The binder covers a patch of archaeal anthranilate synthase component 2 where helices meet an exposed strand and several loops, mixing nonpolar side chains with charged ones. Every structure and every statement about binding here comes from computation, and none from experiment.

Target sequence: MLLVVDNLSSFMPHLIRSLSILDARYVVRRYSELSHDVVGEYDGIILSGRRSNERSMNVVNMHIVDTAYREDRPLLGICYGAEIIALAMGGTIRRIGKVVGEEEVYVNEDSPIANNGRMMVYESHDYSIATLPSVLKSVAYSRSCSNEIIVHISKPIFGTQFHPEASNSYGLDLLRRFVMLARR

Starting minibinder, 91 residues: MPKVSEEDLEGAELLAQKDNIEIYKKGDTLIIVRRDENGKIKHSAEWEKDEDGDYILIRQGPNPKFAEIDVKGAEENPQEVLKQVEEVLSQ

Backbone model:
Amino acid sequence: MLLVVDNLSSFMPHLIRSLSILDARYVVRRYSELSHDVVGEYDGIILSGRRSNERSMNVVNMHIVDTAYREDRPLLGICYGAEIIALAMGGTIRRIGKVVGEEEVYVNEDSPIANNGRMMVYESHDYSIATLPSVLKSVAYSRSCSNEIIVHISKPIFGTQFHPEASNSYGLDLLRRFVMLARR
Amino acid sequence: MPKVSEEDLEGAELLAQKDNIEIYKKGDTLIIVRRDENGKIKHSAEWEKDEDGDYILIRQGPNPKFAEIDVKGAEENPQEVLKQVEEVLSQ
Repeated sequence: MLLVVDNLSSFMPHLIRSLSILDARYVVRRYSELSHDVVGEYDGIILSGRRSNERSMNVVNMHIVDTAYREDRPLLGICYGAEIIALAMGGTIRRIGKVVGEEEVYVNEDSPIANNGRMMVYESHDYSIATLPSVLKSVAYSRSCSNEIIVHISKPIFGTQFHPEASNSYGLDLLRRFVMLARR
Repeated sequence: MPKVSEEDLEGAELLAQKDNIEIYKKGDTLIIVRRDENGKIKHSAEWEKDEDGDYILIRQGPNPKFAEIDVKGAEENPQEVLKQVEEVLSQ
């Protein structure tokens, strides 16, 4: 059973559709309805992107990241969710201007959620993950962003700056890999 | 882990200070630091003001409670932000 944390993403319908196509078992909860202490009840956690900047959203998501880390729960952050994982672990984000549309992403290192190669993805963000802490590494980049996929060096914690839920078969395969990883 | 350094504070405007907590402004960024008993930065956070006047958290560590701080209005009333920091960090 996956927990999907709804941070008011415009792409929530796409994410729900993708998980349904994958026959994933999931529960969707809005960030404002959650306490981080329920994380241990789920096999894995997905943090959605967001539409607006809300202080309470950062609080809830950072506590969820911390709890998932401490309890060894698989965690995937999408866009804002990836940024909040980076921030929670000591990284930084930087404003780069609006990046919207299809973009080529180059995966330069194999990981549990993506293999070395090229992906065509959908981007929708104003900020990008800039400095990574030593516990995170980048395994993919694009023309607009150096850190398109981040991976924790020892825990099943991942982030994508792009929206896999809107990235056709490439994004669906990434989500499938995460779903399968969380079932183990 | 990168956190705000003393170099980051060079040229910054001190908005408020009480005990070991300091609030700075540097251009469009707001910086809060908490120092230990030796004066070294122990906790820090940094926000950047966007085009709409909202503050976006861009760096913090190692205390995730800094995400609880509401820095809106810090330029007009930094003393209220300082009180908020004290409350959050005392929990």

At the start, the binder's fifth strand lies against the target, with Ile58 hydrogen bonded backbone to backbone with target Ile93. Its fourth strand meets target Arg95, and a later loop rests on the helix bearing target Arg55 and Val59. Each mutant is made from, and compared with, the best design so far, called the template. Mutations are always in the binder.

Problem: What do K49A and D50Y in the fourth strand do together with I56L in the fifth?

Solution: Predicted affinity decreases sharply, and the template stays. Lys49 has a backbone hydrogen bond to target Arg95, Asp50 only grazes the target, and Ile56 rests on target Asn53 and Tyr127. The mutant cannot be placed reliably, so its contacts are unknown and no single mutation takes the blame.

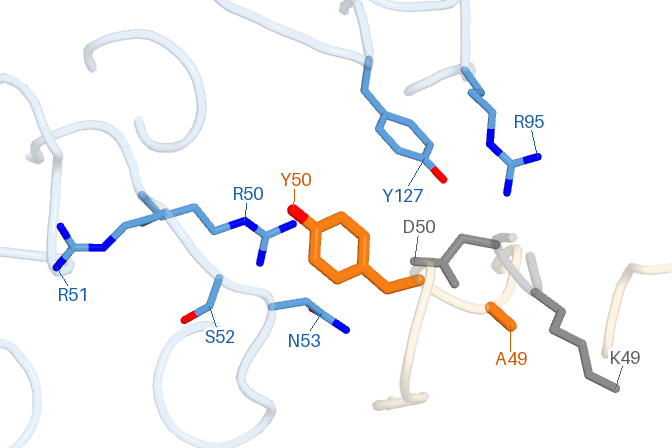
D50Y and K49A are overlaid on the template's pose near target Asn53, Arg95 and Tyr127, with old side chains gray, new ones orange and target residues blue. Dashes in these pictures mark polar contacts in a single prediction; the description keeps to bonds found in a majority of the models.

Problem: How does E48D in the fourth strand fare alongside the loop mutations P64K and E68S?

Solution: The combination is predicted to boost binding and becomes the template. The shorter Asp48 keeps the salt bridge to target Arg95 and adds packing and a hydrogen bond with target Tyr127. Where Pro64 hardly reaches the target, Lys64 pairs with target Asp66. Ser68 retains a backbone hydrogen bond to target Arg55, though both it and Ala67 lose target Val59. Binder Asp28 also gains a salt bridge to Arg95, and Ile58 now reaches Tyr127. The new polar contacts plausibly help, but the credit cannot be divided.

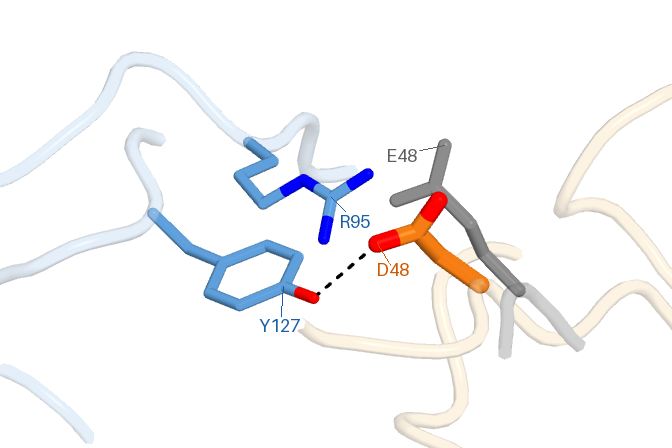
E48D is shown with target Arg95 and Tyr127.

Problem: What follows when D28N removes a charge from a loop?

Solution: It is predicted to be tolerated, with no real gain, so Asp28 stays. The salt bridge to target Arg95 fades to a glancing contact. Perhaps binder Asp48 is partner enough for that arginine.

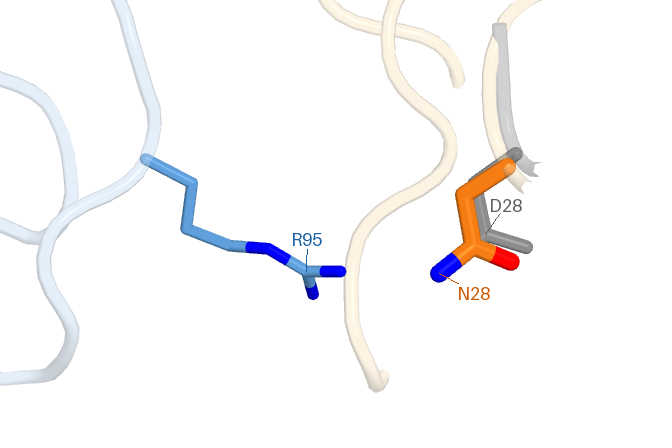
D28N appears beside target Arg95.

Problem: What does the loop mutation A67I do?

Solution: Predicted binding is much weaker, and the mutant is set aside. Ala67 sits against target Met62, while the isoleucine version has no dependable placement. A larger nonpolar group looks reasonable beside methionine, and the contacts do not explain the loss.

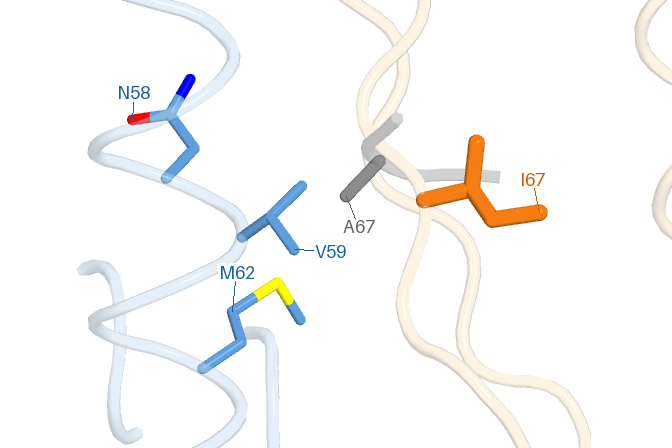
A67I is shown with target Asn58, Val59 and Met62.

Problem: Does P2E, near the amino terminus, alter the prediction?

Solution: Predicted affinity is essentially unchanged, and Pro2 remains. Proline and glutamate both lie against target Gly90, and the added charge finds no partner.

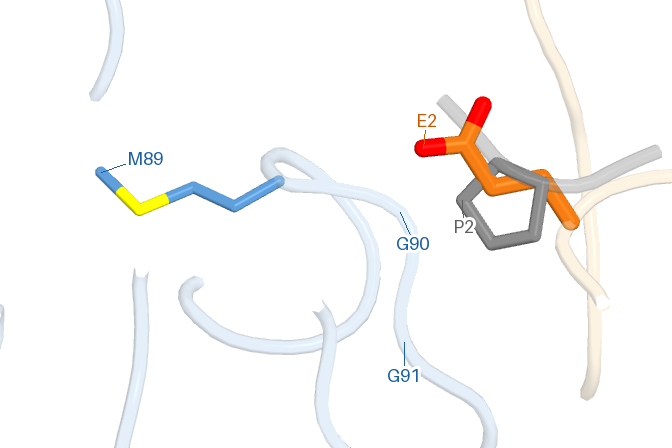
P2E appears with target Met89, Gly90 and Gly91.

Problem: What comes of combining M1Q, D50P and D70E?

Solution: They are predicted to be severely damaging and are dropped. In the template, Met1 has no steady contact and Asp50 is peripheral, but the loop residue Asp70 packs against target Arg55 and forms a salt bridge with it. The mutant's position is uncertain. Proline could disturb the fourth strand, or glutamate could upset the salt bridge.

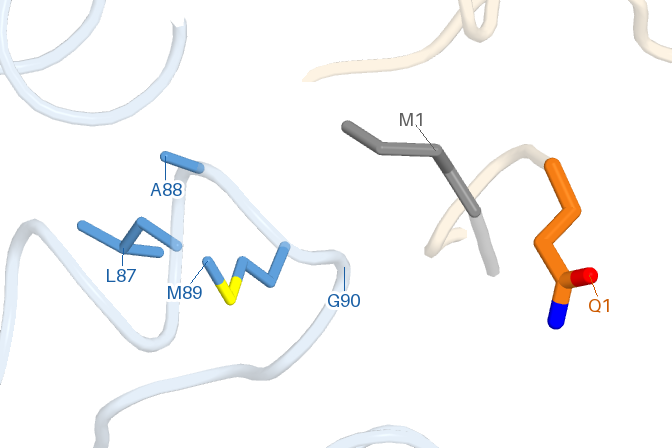
M1Q is overlaid on the template's pose near target Leu87 through Gly90.

Problem: What about D70E alone?

Solution: It is expected to reduce affinity greatly, so Asp70 stays. No credible complex emerges, although glutamate offers target Arg55 the same charge. One extra methylene is enough for a large loss, suggesting that the geometry of this pairing matters.

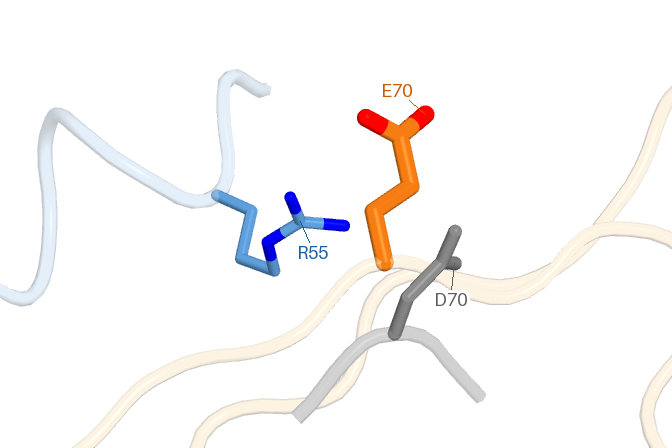
D70E is overlaid on the template's pose beside target Arg55.

Problem: What happens when S68E restores the starting residue?

Solution: Predicted binding holds level, and the template keeps serine. Glutamate regains target Val59, and both residues hydrogen bond to target Arg55 through their backbone, which may be why either serves.

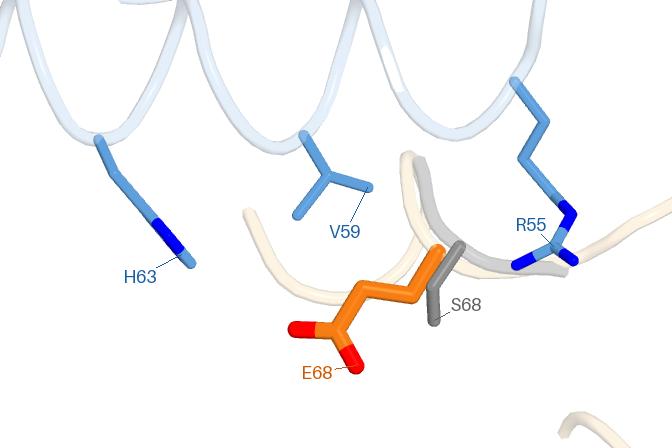
S68E is shown with target Arg55, Val59 and His63.

Problem: How does a mutant carrying E51L, I58L and D70E compare?

Solution: It is predicted to diminish binding steeply and is discarded, with no trustworthy arrangement on the target. Glu51 only brushes target Arg95 and Lys98, whereas Ile58 packs against target Ile93 and Tyr127. Since D70E alone produces a large loss, we learn little about either leucine.

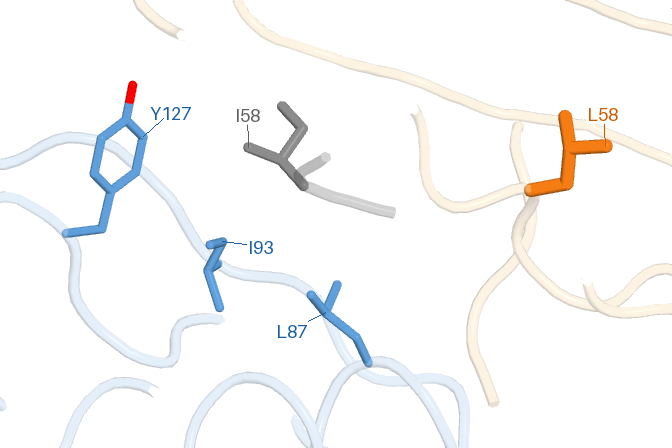
I58L is overlaid on the template's pose with target Leu87, Ile93 and Tyr127.

Problem: What is the effect of D48N with L57F and S68F?

Solution: Predicted affinity decreases greatly, and the template stands. Asparagine removes the charge that Asp48 presents to target Arg95. The phenylalanines add bulk at Leu57, which skims target Met62 and Leu87 among others, and at Ser68 beside target Arg55. Lost charge or crowding could be responsible, but the mutant's placement is too uncertain to tell.

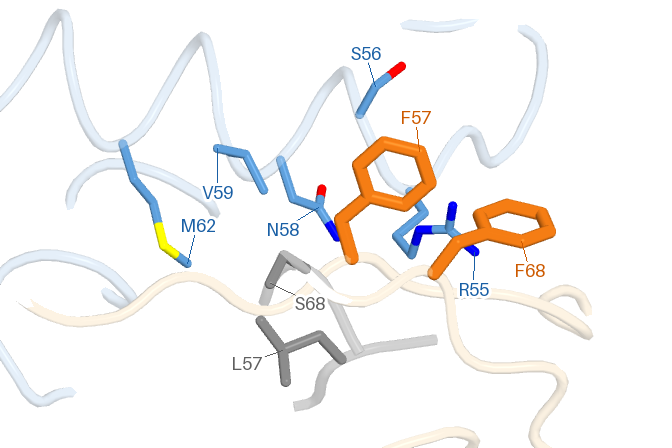
L57F and S68F are overlaid on the template's pose near target Arg55, Asn58, Val59 and Met62.

Problem: Where do M1Q, I58V and D70R take the design?

Solution: Predicted binding is far weaker, so none is kept. Position 1 still lacks a steady contact, and Val58 preserves the isoleucine's backbone bond and packing. Arg70 still touches target Arg55, but puts two positive charges together in place of a salt bridge. Repulsion is the likeliest cause, though this mutant does not isolate it.

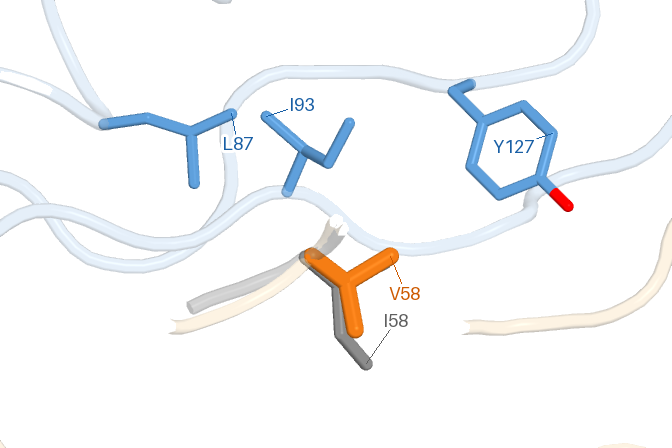
I58V appears with target Leu87, Ile93 and Tyr127.

Problem: What does P2A do in the terminal loop?

Solution: It is predicted to be advantageous and joins the template. Alanine rests on target Gly90 just as proline does, so the contacts offer no explanation for the gain.

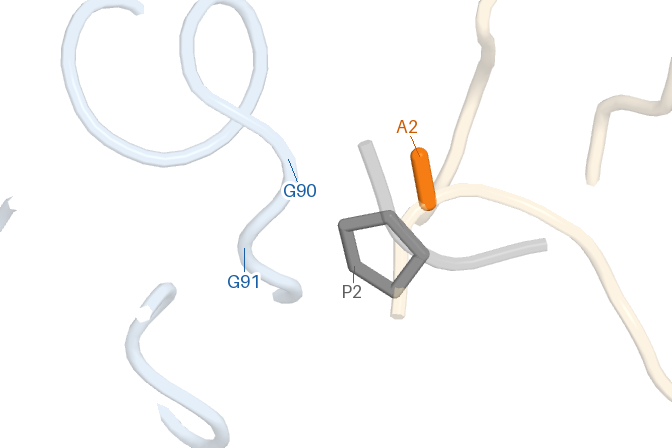
P2A is shown beside target Gly90 and Gly91.

Problem: How do A2Y, D54E and A67I behave together?

Solution: They are expected to enhance affinity, and all three enter the template. Tyr2 extends beyond target Gly90 to Gly91, Thr131, Leu132 and Pro133, and hydrogen bonds to the backbone of Leu132. Ile67 keeps target Met62 and adds Val59, while Glu54, like aspartate, scarcely meets target Asn53.

The tyrosine's broad contact is an appealing explanation, but it is not tested alone. Notice also that A67I, predicted to be very damaging by itself in an earlier template, is accommodated here. Its effect seems to depend on the rest of the sequence.

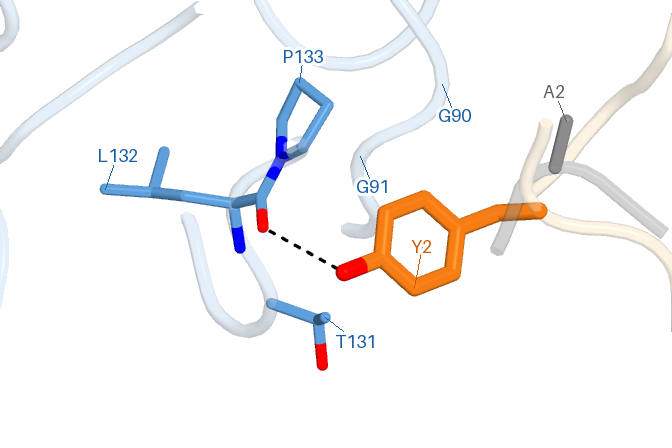
A2Y appears with target Gly90, Gly91, Thr131, Leu132 and Pro133.

Problem: What results from the nonpolar substitution D70V?

Solution: A large decrease in predicted affinity follows, and Asp70 is retained. Valine cannot form the salt bridge to target Arg55, and the mutant finds no convincing position. Taken with D70E, this suggests a need for both negative charge and short reach.

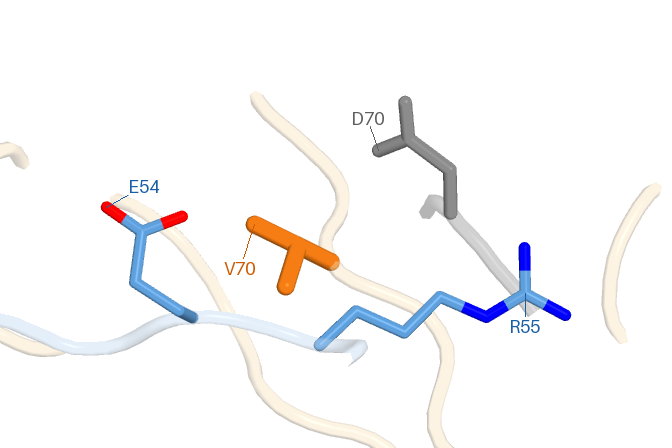
D70V is shown with target Glu54 and Arg55.

Problem: How does Y2L compare with the template?

Solution: Leucine is predicted to diminish binding markedly, so tyrosine stays. The mutant cannot be located on the target with any confidence. Leucine lacks the flat ring and hydroxyl with which Tyr2 covers the target loops and bonds to Leu132. That may matter in this template, although earlier ones manage with proline or alanine.

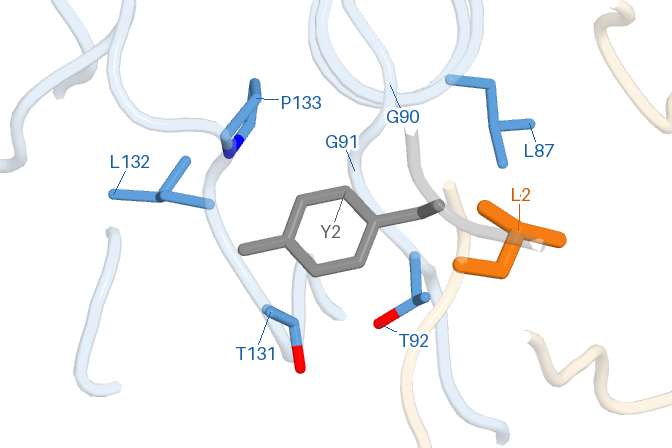
Y2L appears near target Gly90, Gly91, Thr131, Leu132 and Pro133.

Problem: What does K49H do in the fourth strand?

Solution: It is predicted to be highly damaging and is not adopted. Lys49 bonds to target Arg95 through its backbone, which histidine could also do, yet no reliable complex results. The contacts leave this unexplained; one possibility is that lysine supports the binder's own structure.

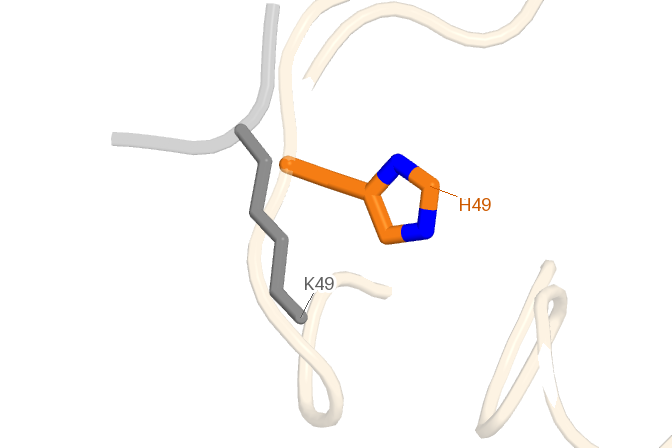
K49H is overlaid on the template's pose, with no target residue near enough to draw.

Problem: What happens with K49E, E51D and E54P together?

Solution: Predicted binding becomes much weaker, leaving the template as it is, and the mutant's contacts cannot be established. Glu51 and Glu54 only graze target Arg95 and Asn53, respectively. Reversing the charge of Lys49 might unsettle its backbone bond to Arg95, or proline might distort the fifth strand, but these effects cannot be separated.

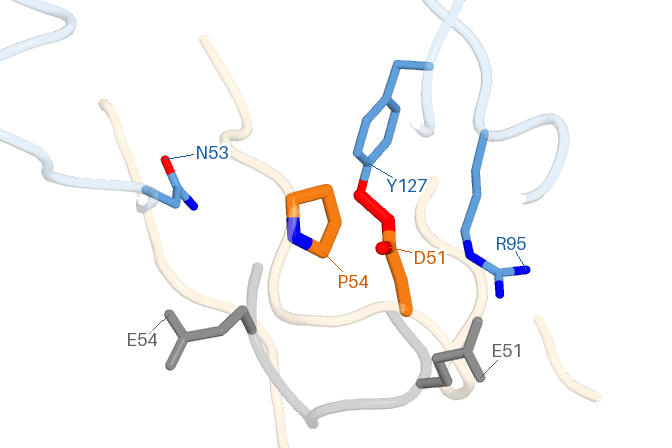
E51D and E54P are shown with target Asn53, Arg95 and Tyr127.

The best design overall is the template formed by adding A2Y, D54E and A67I. Relative to the start it carries P2Y, E48D, D54E, P64K, A67I and E68S, and its predicted binding is far stronger.

Final sequence: MYKVSEEDLEGAELLAQKDNIEIYKKGDTLIIVRRDENGKIKHSAEWDKDEDGEYILIRQGPNKKFISIDVKGAEENPQEVLKQVEEVLSQ

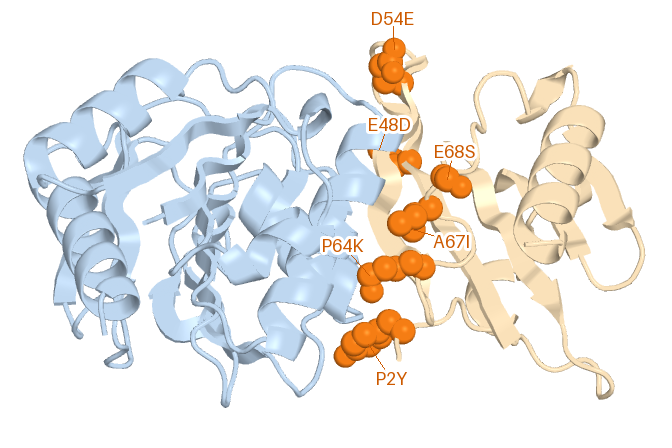
The whole final complex shows the target in pale blue and the binder in pale orange, with side chains that differ from the start as orange spheres.

What, then, does this target want? The predictions favor a binder strand with nonpolar side chains at 56 and 58 against target Tyr127, and a backbone pairing from 58 to target Ile93. Around it they favor short acids: Asp70 for target Arg55, the best-supported requirement, and Asp48 for target Arg95 and Tyr127. They also favor Tyr2 across the target loops at Gly90 and Leu132, and lysine retained at 49. Lys64 against target Asp66 and Ile67 against target Val59 and Met62 belong to the best design, though neither shows a benefit in isolation.

Positions 28 and 68 each accept the single polar substitution tried. The predictions argue against lengthening Asp70 or removing or reversing its charge, against trading Tyr2 for leucine, and against assuming that a residue bonded through its backbone is free to change. Proline in the strands and added aromatic bulk at 57 and 68 also look unfavorable, though that evidence comes only from combined mutations.